Mutating a nanobody against an anti-sigma regulatory factor

The target is the anti-sigma regulatory factor (Ser/Thr protein kinase) from Methanoregula.

Target sequence: MSERPAALSIRSDINEIPRVSDLIESVMQGHQFPDEDILDTQLAVEEVVTNVIMHGYGEAGGEILVSLSYHADESAMEIRVEDSAEPFDPLSLPEPDISASIDDRKIGGLGIFLTRQVMDDIRYRYEDNKNVLILKKKRSG

Starting nanobody, numbered sequentially rather than by an antibody scheme: QLQLVESGGGLVQAGGSMRLSCAASRNIRYSEMGWHRQAPGKQRELVAKILISTTAYADSVKGRFTISRDNTKNTVYLQMNSLKVEDTAVYYCAALDLLRDVEYWGQGTQVTVSS

Predicted starting complex, target first:
Amino acid sequence: MSERPAALSIRSDINEIPRVSDLIESVMQGHQFPDEDILDTQLAVEEVVTNVIMHGYGEAGGEILVSLSYHADESAMEIRVEDSAEPFDPLSLPEPDISASIDDRKIGGLGIFLTRQVMDDIRYRYEDNKNVLILKKKRSG
Amino acid sequence: QLQLVESGGGLVQAGGSMRLSCAASRNIRYSEMGWHRQAPGKQRELVAKILISTTAYADSVKGRFTISRDNTKNTVYLQMNSLKVEDTAVYYCAALDLLRDVEYWGQGTQVTVSS
Repeated sequence: MSERPAALSIRSDINEIPRVSDLIESVMQGHQFPDEDILDTQLAVEEVVTNVIMHGYGEAGGEILVSLSYHADESAMEIRVEDSAEPFDPLSLPEPDISASIDDRKIGGLGIFLTRQVMDDIRYRYEDNKNVLILKKKRSG
Repeated sequence: QLQLVESGGGLVQAGGSMRLSCAASRNIRYSEMGWHRQAPGKQRELVAKILISTTAYADSVKGRFTISRDNTKNTVYLQMNSLKVEDTAVYYCAALDLLRDVEYWGQGTQVTVSS
């Protein structure tokens, strides 16, 4: 039996990000996710939302909808991040060269790379004039 | 300030095995951890690295070396099998803190492979 999604709409403003992090913590604690899973999810979603604010909307502004849905059959939390900025698939960025030295790494790929490493799944869709990024975290243990 | 302390180095015969450990002074989950080595007269080179569970290896050690981590002990390991004389080097543990974009290094541990 799935619960109704918990959702939060924020303005495109960095100062709104703590509200998203608080929602994630509250919902995932309610489903007994360990702290490490919650921190992974907060870091991933904060990176995604920051990219929408800074690079998607920029000065034009807009709204970002973050919703969480628990899937009991997989013991997994689904996080959906929606925005109306220009279409952009953050998963289309080249993977950083993990064999390169720290000095040789290109700026701008590491946040999404870390996101892909800590989350169990991440998928992008463009629908109804919205970017939709769907992240999944399976409960550890 | 993150401190890294390597251990486990020493003398080993070619064909033998050795495990290096790198103990970190605090949580390393969001750090890319790596082992590098420097042989006499050569430049330091990457041997292996790990972020979360994703690993990468230098071609010269693939199939022989395995990097792993134990988050409960904040420790990274390098299991070295089928050692060759050319593996002789000082081995350094390194951490790249991806949240702060800061790099940390250990003091190094000597590995000597004798024929």

Every structure and binding outcome here is a computed prediction, and nothing has been measured.

Problem: How does the L98Y variant bind compared with the starting nanobody, our first baseline?

Solution: It is predicted to bind about as well, so the baseline stays. With either leucine or tyrosine at this CDR3 position, the nanobody has no reliable placement on the target, leaving no contacts to compare.

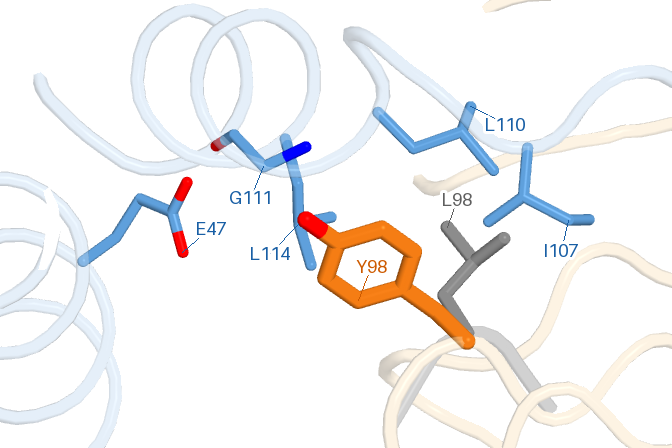
L98Y, with the old side chain in gray, the new one in orange, and target residues including Ile107, Leu110 and Leu114 in blue. Only one of the repeated predictions is pictured each time, with dashes for its possible hydrogen bonds; a bond that most other predictions lack is treated as absent in the text.

Problem: If I52Y, T54V and L98Y were the only differences from the baseline, would binding remain the same?

Solution: No, predicted binding decreases, and the mutations are dropped. Adding an aromatic ring and removing a hydroxyl in CDR2, alongside Tyr98, still gives no trustworthy pose, so contacts cannot explain the decline.

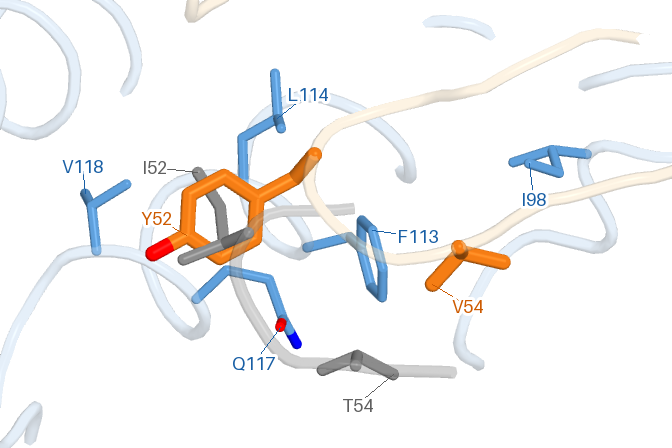
I52Y and T54V with target Ile98, Phe113, Leu114, Gln117 and Val118.

Problem: Would K49N, I52Y and T54V be a step backward?

Solution: No, they are a predicted step forward and become the baseline. A defined pose emerges. In CDR2, Asn49 hydrogen-bonds to the backbone of target Ile98 and Ala100, Tyr52 lies against the target helix at Phe113, Leu114 and Gln117, and Val54 touches target Ile98 and Phe113. A short, neutral amide may suit the target's loop backbone better than lysine does, although K49N is not tested alone.

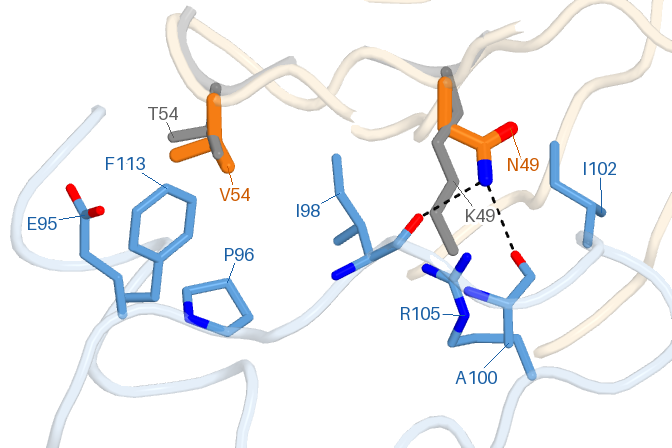
K49N and T54V, with the old binder laid onto the new pose, near target Ile98, Ala100 and Phe113.

Problem: How does a variant with L51V, L98Y and D101N compare with this baseline?

Solution: It is predicted to bind more tightly, and all three mutations are kept. In CDR2, Val51 retains leucine's contacts with target Ile98 and Phe113 and adds target Leu110 and Leu114. In CDR3, Tyr98 stays on target Leu110 and Leu114 while trading target Ile107 for Leu43. Asn101 touches target Ile107 as the aspartate did. Meanwhile, the binder's Arg29 leaves the like-charged target Lys137 and pairs with target Glu36. The nanobody may be seated better overall, but no single mutation can take the credit.

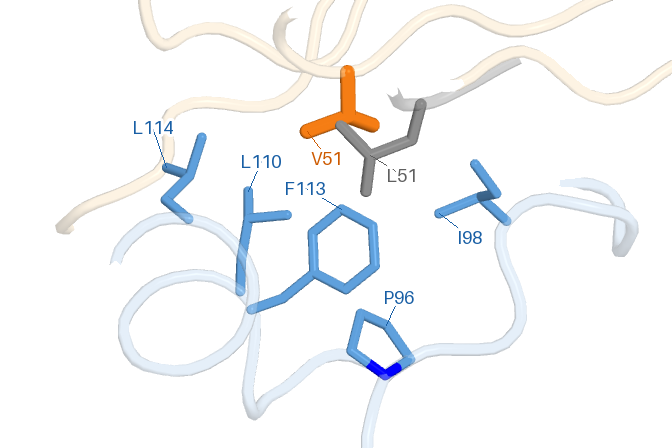
L51V with target Ile98, Leu110, Phe113 and Leu114.

Problem: If S53K were the only change, would binding remain the same?

Solution: Yes, predicted binding is about the same, and the baseline stands. Neither serine nor lysine at this CDR2 position makes lasting contact with the target.

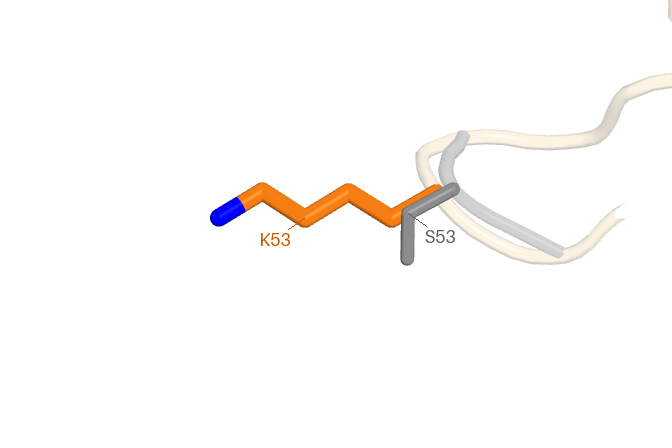
S53K, with no target residue near enough to draw.

Problem: Would E32K, Y52R, D97L and Y98L set this binder back?

Solution: Yes, predicted binding worsens greatly, and the variant is discarded. It has no reliable pose. In the baseline, Glu32 of CDR1 forms a salt bridge with target Arg105, which lysine would probably repel. Tyr52 hydrogen-bonds to target Asp40, and Tyr98 covers target Leu43, Leu110 and Leu114, while Asp97 has no steady partner. Reversing the charge or losing either ring could contribute.

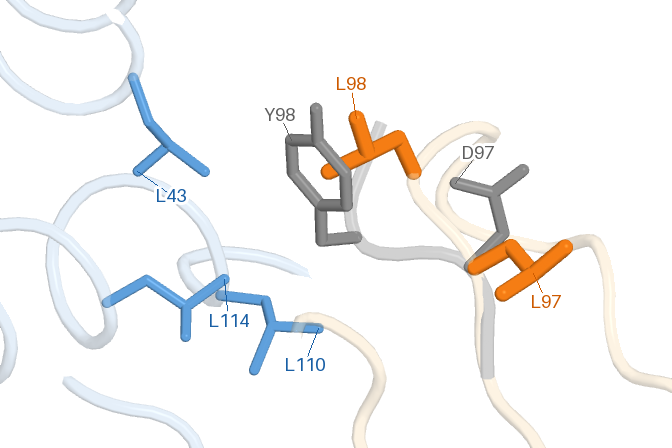
Y98L and D97L laid onto the earlier design's pose, with target Leu43, Leu110 and Leu114.

Problem: How does the A56V variant bind relative to the baseline?

Solution: It binds more tightly in the prediction and is carried forward. Both side chains at this CDR2 position touch target Ile98 and Ser99. The larger valine may fit that loop more snugly, but the contacts do not establish why it helps, since the binder also loses His36's hydrogen bond to target Ser101 and Val54's contact with target Ile98.

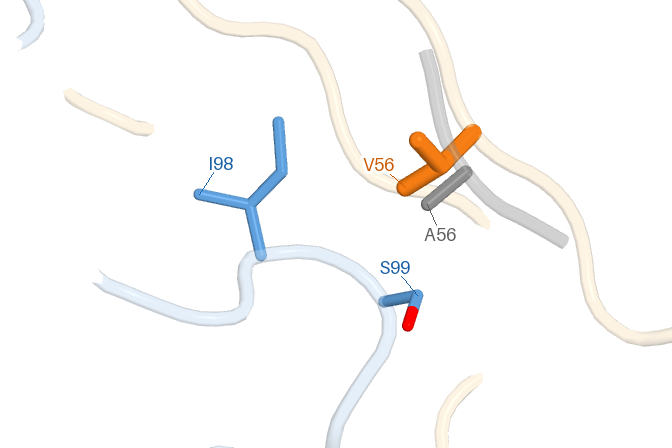
A56V with target Ile98 and Ser99.

Problem: With V51A as the only difference, would binding hold steady?

Solution: No, it is predicted to fall sharply, so Val51 stays. Valine sits among target Ile98, Phe113 and Leu114, where a loop and a helix offer a shared hydrophobic surface. With alanine, the pose becomes uncertain, suggesting that valine's branched side chain fills space on which the interface depends.

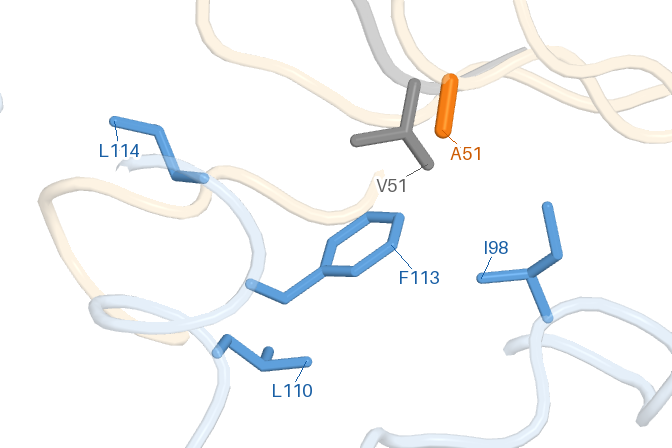
V51A with target Ile98, Leu110, Phe113 and Leu114.

Problem: Would R29K, Y30H and A94S be a step backward?

Solution: Yes, a large one in predicted binding, and none is kept. No dependable pose remains. In the baseline's CDR1, Arg29 forms salt bridges with target Glu36 and Asp40, while Tyr30 hydrogen-bonds to target Asp40 and rests against target Leu43 and Val118. Ala94 only grazes target Ile102. Lysine may span two acids less well than arginine, and histidine lacks tyrosine's reach, but the effects cannot be separated.

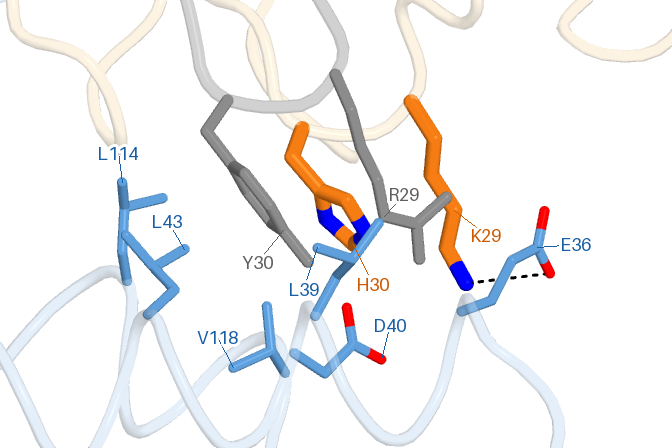
Y30H and R29K with target Glu36, Asp40, Leu43 and Val118.

Problem: How does the T55I variant compare with the baseline?

Solution: Its predicted binding is tighter, and it becomes the baseline. Neither residue at this CDR2 position steadily touches the target, but neighboring Val54 regains contact with target Ile98. The benefit may therefore be indirect, through the shape of the binder's loop.

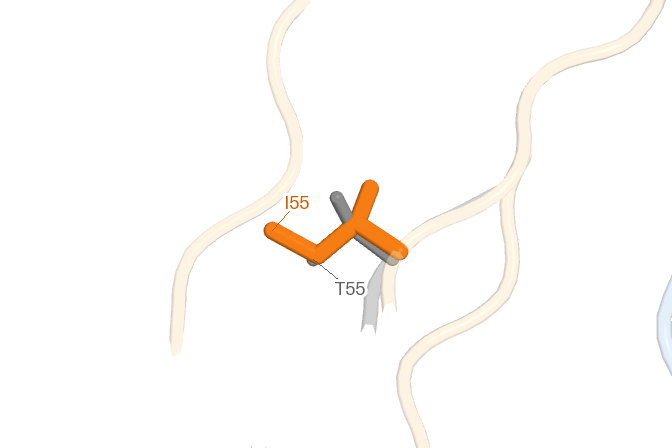
T55I, with no target residue within drawing range.

Problem: If only E32Q were introduced, would binding remain the same?

Solution: No, it is expected to decrease, and Glu32 is retained. Glutamate pairs with target Arg105 and leans on target Leu110. Neutral glutamine loses the salt bridge and merely brushes target Ile98, Ile102 and Leu110. The binder's Glu103 picks up target Arg105, but Leu96 and Asn101 lose target Ile107. Since glutamine is similar in size to glutamate, the charge is probably what matters.

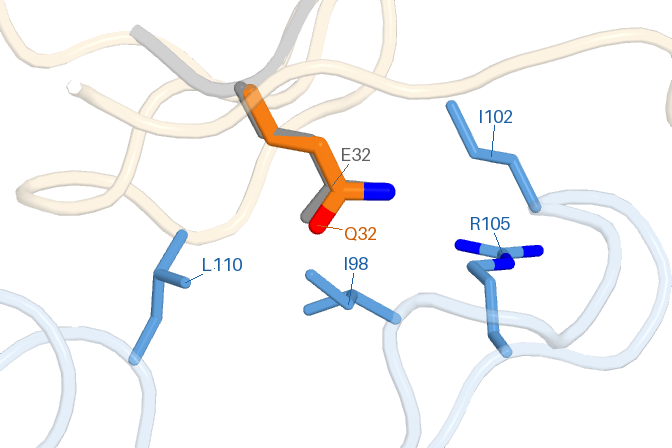
E32Q with target Ile98, Ile102, Arg105 and Leu110.

Problem: Would Y30M, N49Q and S53Q cost this binder ground?

Solution: Yes, modelled binding is far worse, so the baseline stays. The variant cannot be placed reliably. Methionine lacks the ring and hydroxyl that Tyr30 presents around target Asp40, and glutamine may be too long to reproduce Asn49's hydrogen bond to the backbone of target Ile98. Ser53 has no steady contact to lose, making the other two mutations likelier causes.

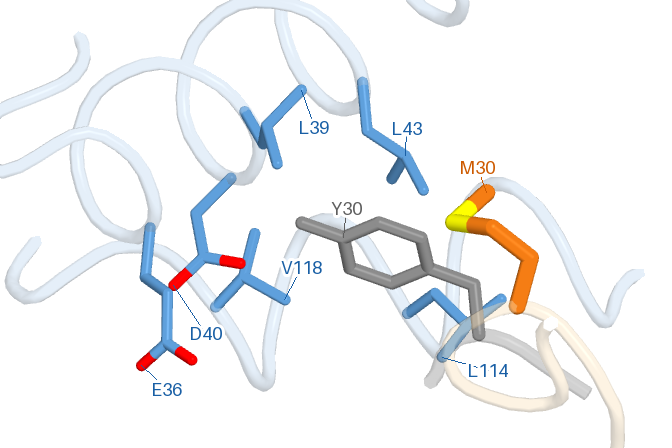
Y30M laid onto the earlier design's pose, with target Leu39, Asp40, Leu43 and Leu114.

Problem: How does a variant carrying N49L, Y52D, V54E and Y98D bind?

Solution: It is predicted to bind far more weakly than the baseline and is set aside. Its pose is unresolved. Leucine cannot make Asn49's side-chain hydrogen bond. In the baseline pose, Asp52 would face the like-charged target Asp40, Glu54 would bring charge to target Ile98 and Phe113, and Asp98 would replace a ring lying on target leucines. Burying unpaired charge is generally costly, though any of these mutations could be responsible.

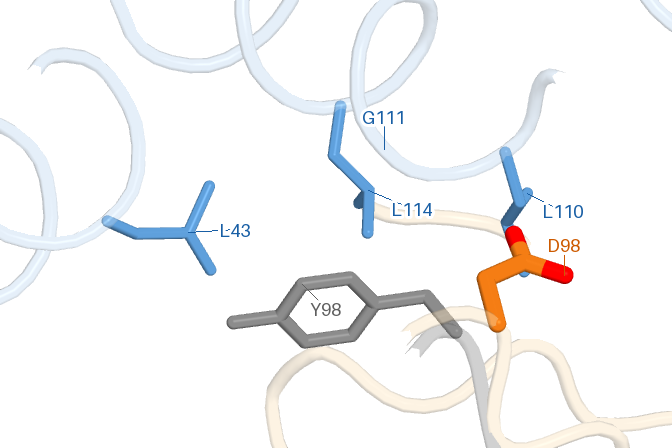
Y98D laid onto the earlier design's pose, with target Leu43, Leu110 and Leu114.

Problem: Would V102P alone leave binding unchanged?

Solution: No, predicted binding decreases, and the variant is not adopted. Neither residue at this CDR3 position holds a target contact, although the binder's Tyr30 loses touch with target Leu39. Proline may restrict the loop, but the contacts offer no clear explanation.

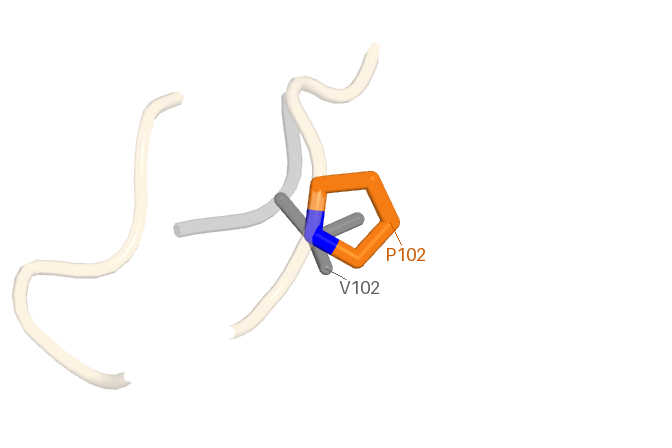
V102P, with no target residue close enough to show.

Problem: Would S53K, R100G, V102P and E103P together be a step backward?

Solution: No, they are a predicted step forward, and all four are kept. Binder positions 53, 100 and 102 have no steady target contact before or after. In CDR3, Glu103 touches target Ile102 but lies near the negative target Asp103. Pro103 removes that likely repulsion, keeps the contact and also reaches target Ile107, which Asn101 releases. This could explain the gain, but E103P is not isolated, and Gly100 may reshape the loop. Notice that V102P, unfavorable alone, is tolerated in this company.

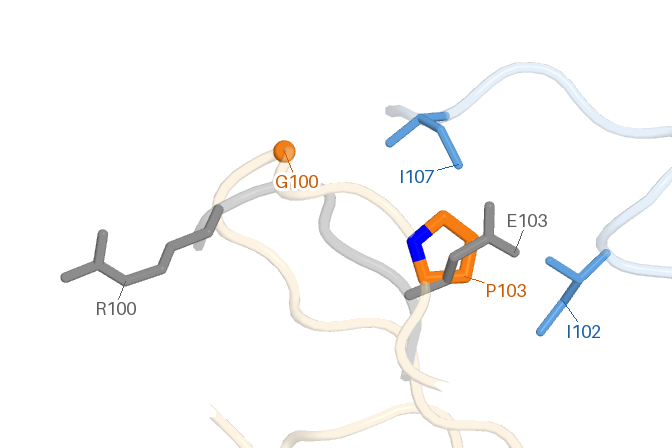
E103P and R100G with target Ile102 and Ile107.

Problem: How does the L96K variant bind compared with the baseline?

Solution: It is predicted to bind more weakly, so Leu96 stays. This CDR3 leucine rests on target Ile107, whereas lysine lies against target Ile102. The binder's Pro103 also loses target Ile107, and its Leu46 loses target Ser101. New contacts elsewhere, such as Tyr98 with target Gly111, apparently do not repay the lost packing.

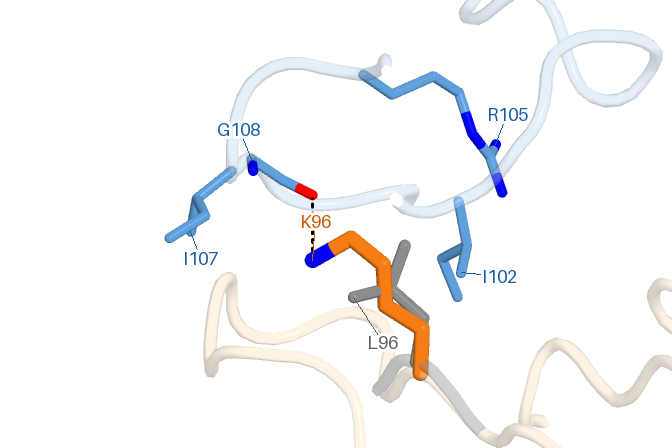
L96K with target Ile102, Arg105, Ile107 and Gly108.

The best design overall carries K49N, L51V, I52Y, S53K, T54V, T55I, A56V, L98Y, R100G, D101N, V102P and E103P. It has a confidently modelled interface and is predicted to bind far better than the starting nanobody.

Final sequence: QLQLVESGGGLVQAGGSMRLSCAASRNIRYSEMGWHRQAPGKQRELVANIVYKVIVYADSVKGRFTISRDNTKNTVYLQMNSLKVEDTAVYYCAALDYLGNPPYWGQGTQVTVSS

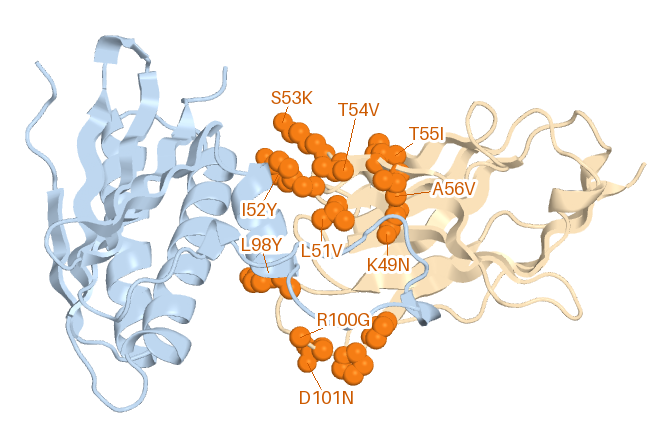
The final complex, with the target in pale blue, the binder in pale orange, and side chains that differ from the start as orange spheres.

What, then, does this target want from a binder? The predictions favor well-fitted hydrophobic cover: Val51 and Val54 on target Ile98 and Phe113, Val56 on target Ile98, Tyr98 across target Leu43, Leu110 and Leu114, and Leu96 and Pro103 against target Ile107. Single mutations support binder positions 51, 56 and 96 most directly, along with Ile55 just outside the interface.

Around that core, they favor matched polar partners: a negative Glu32 for target Arg105, a positive Arg29 for target Glu36 and Asp40, hydrogen-bonding Tyr30 and Tyr52 for target Asp40, and the short amide of Asn49 for the backbone of target Ile98. Of these, only Glu32 is tested alone. The unmutated framework adds His36 and Trp105 on target Ile102, and Arg44 opposite target Asp103.

The predictions disfavor shrinking Val51, neutralizing Glu32 or putting lysine in place of Leu96. Less directly, they warn against removing the interface tyrosines, pressing charges onto the hydrophobic surface, and setting acids beside the target's acids.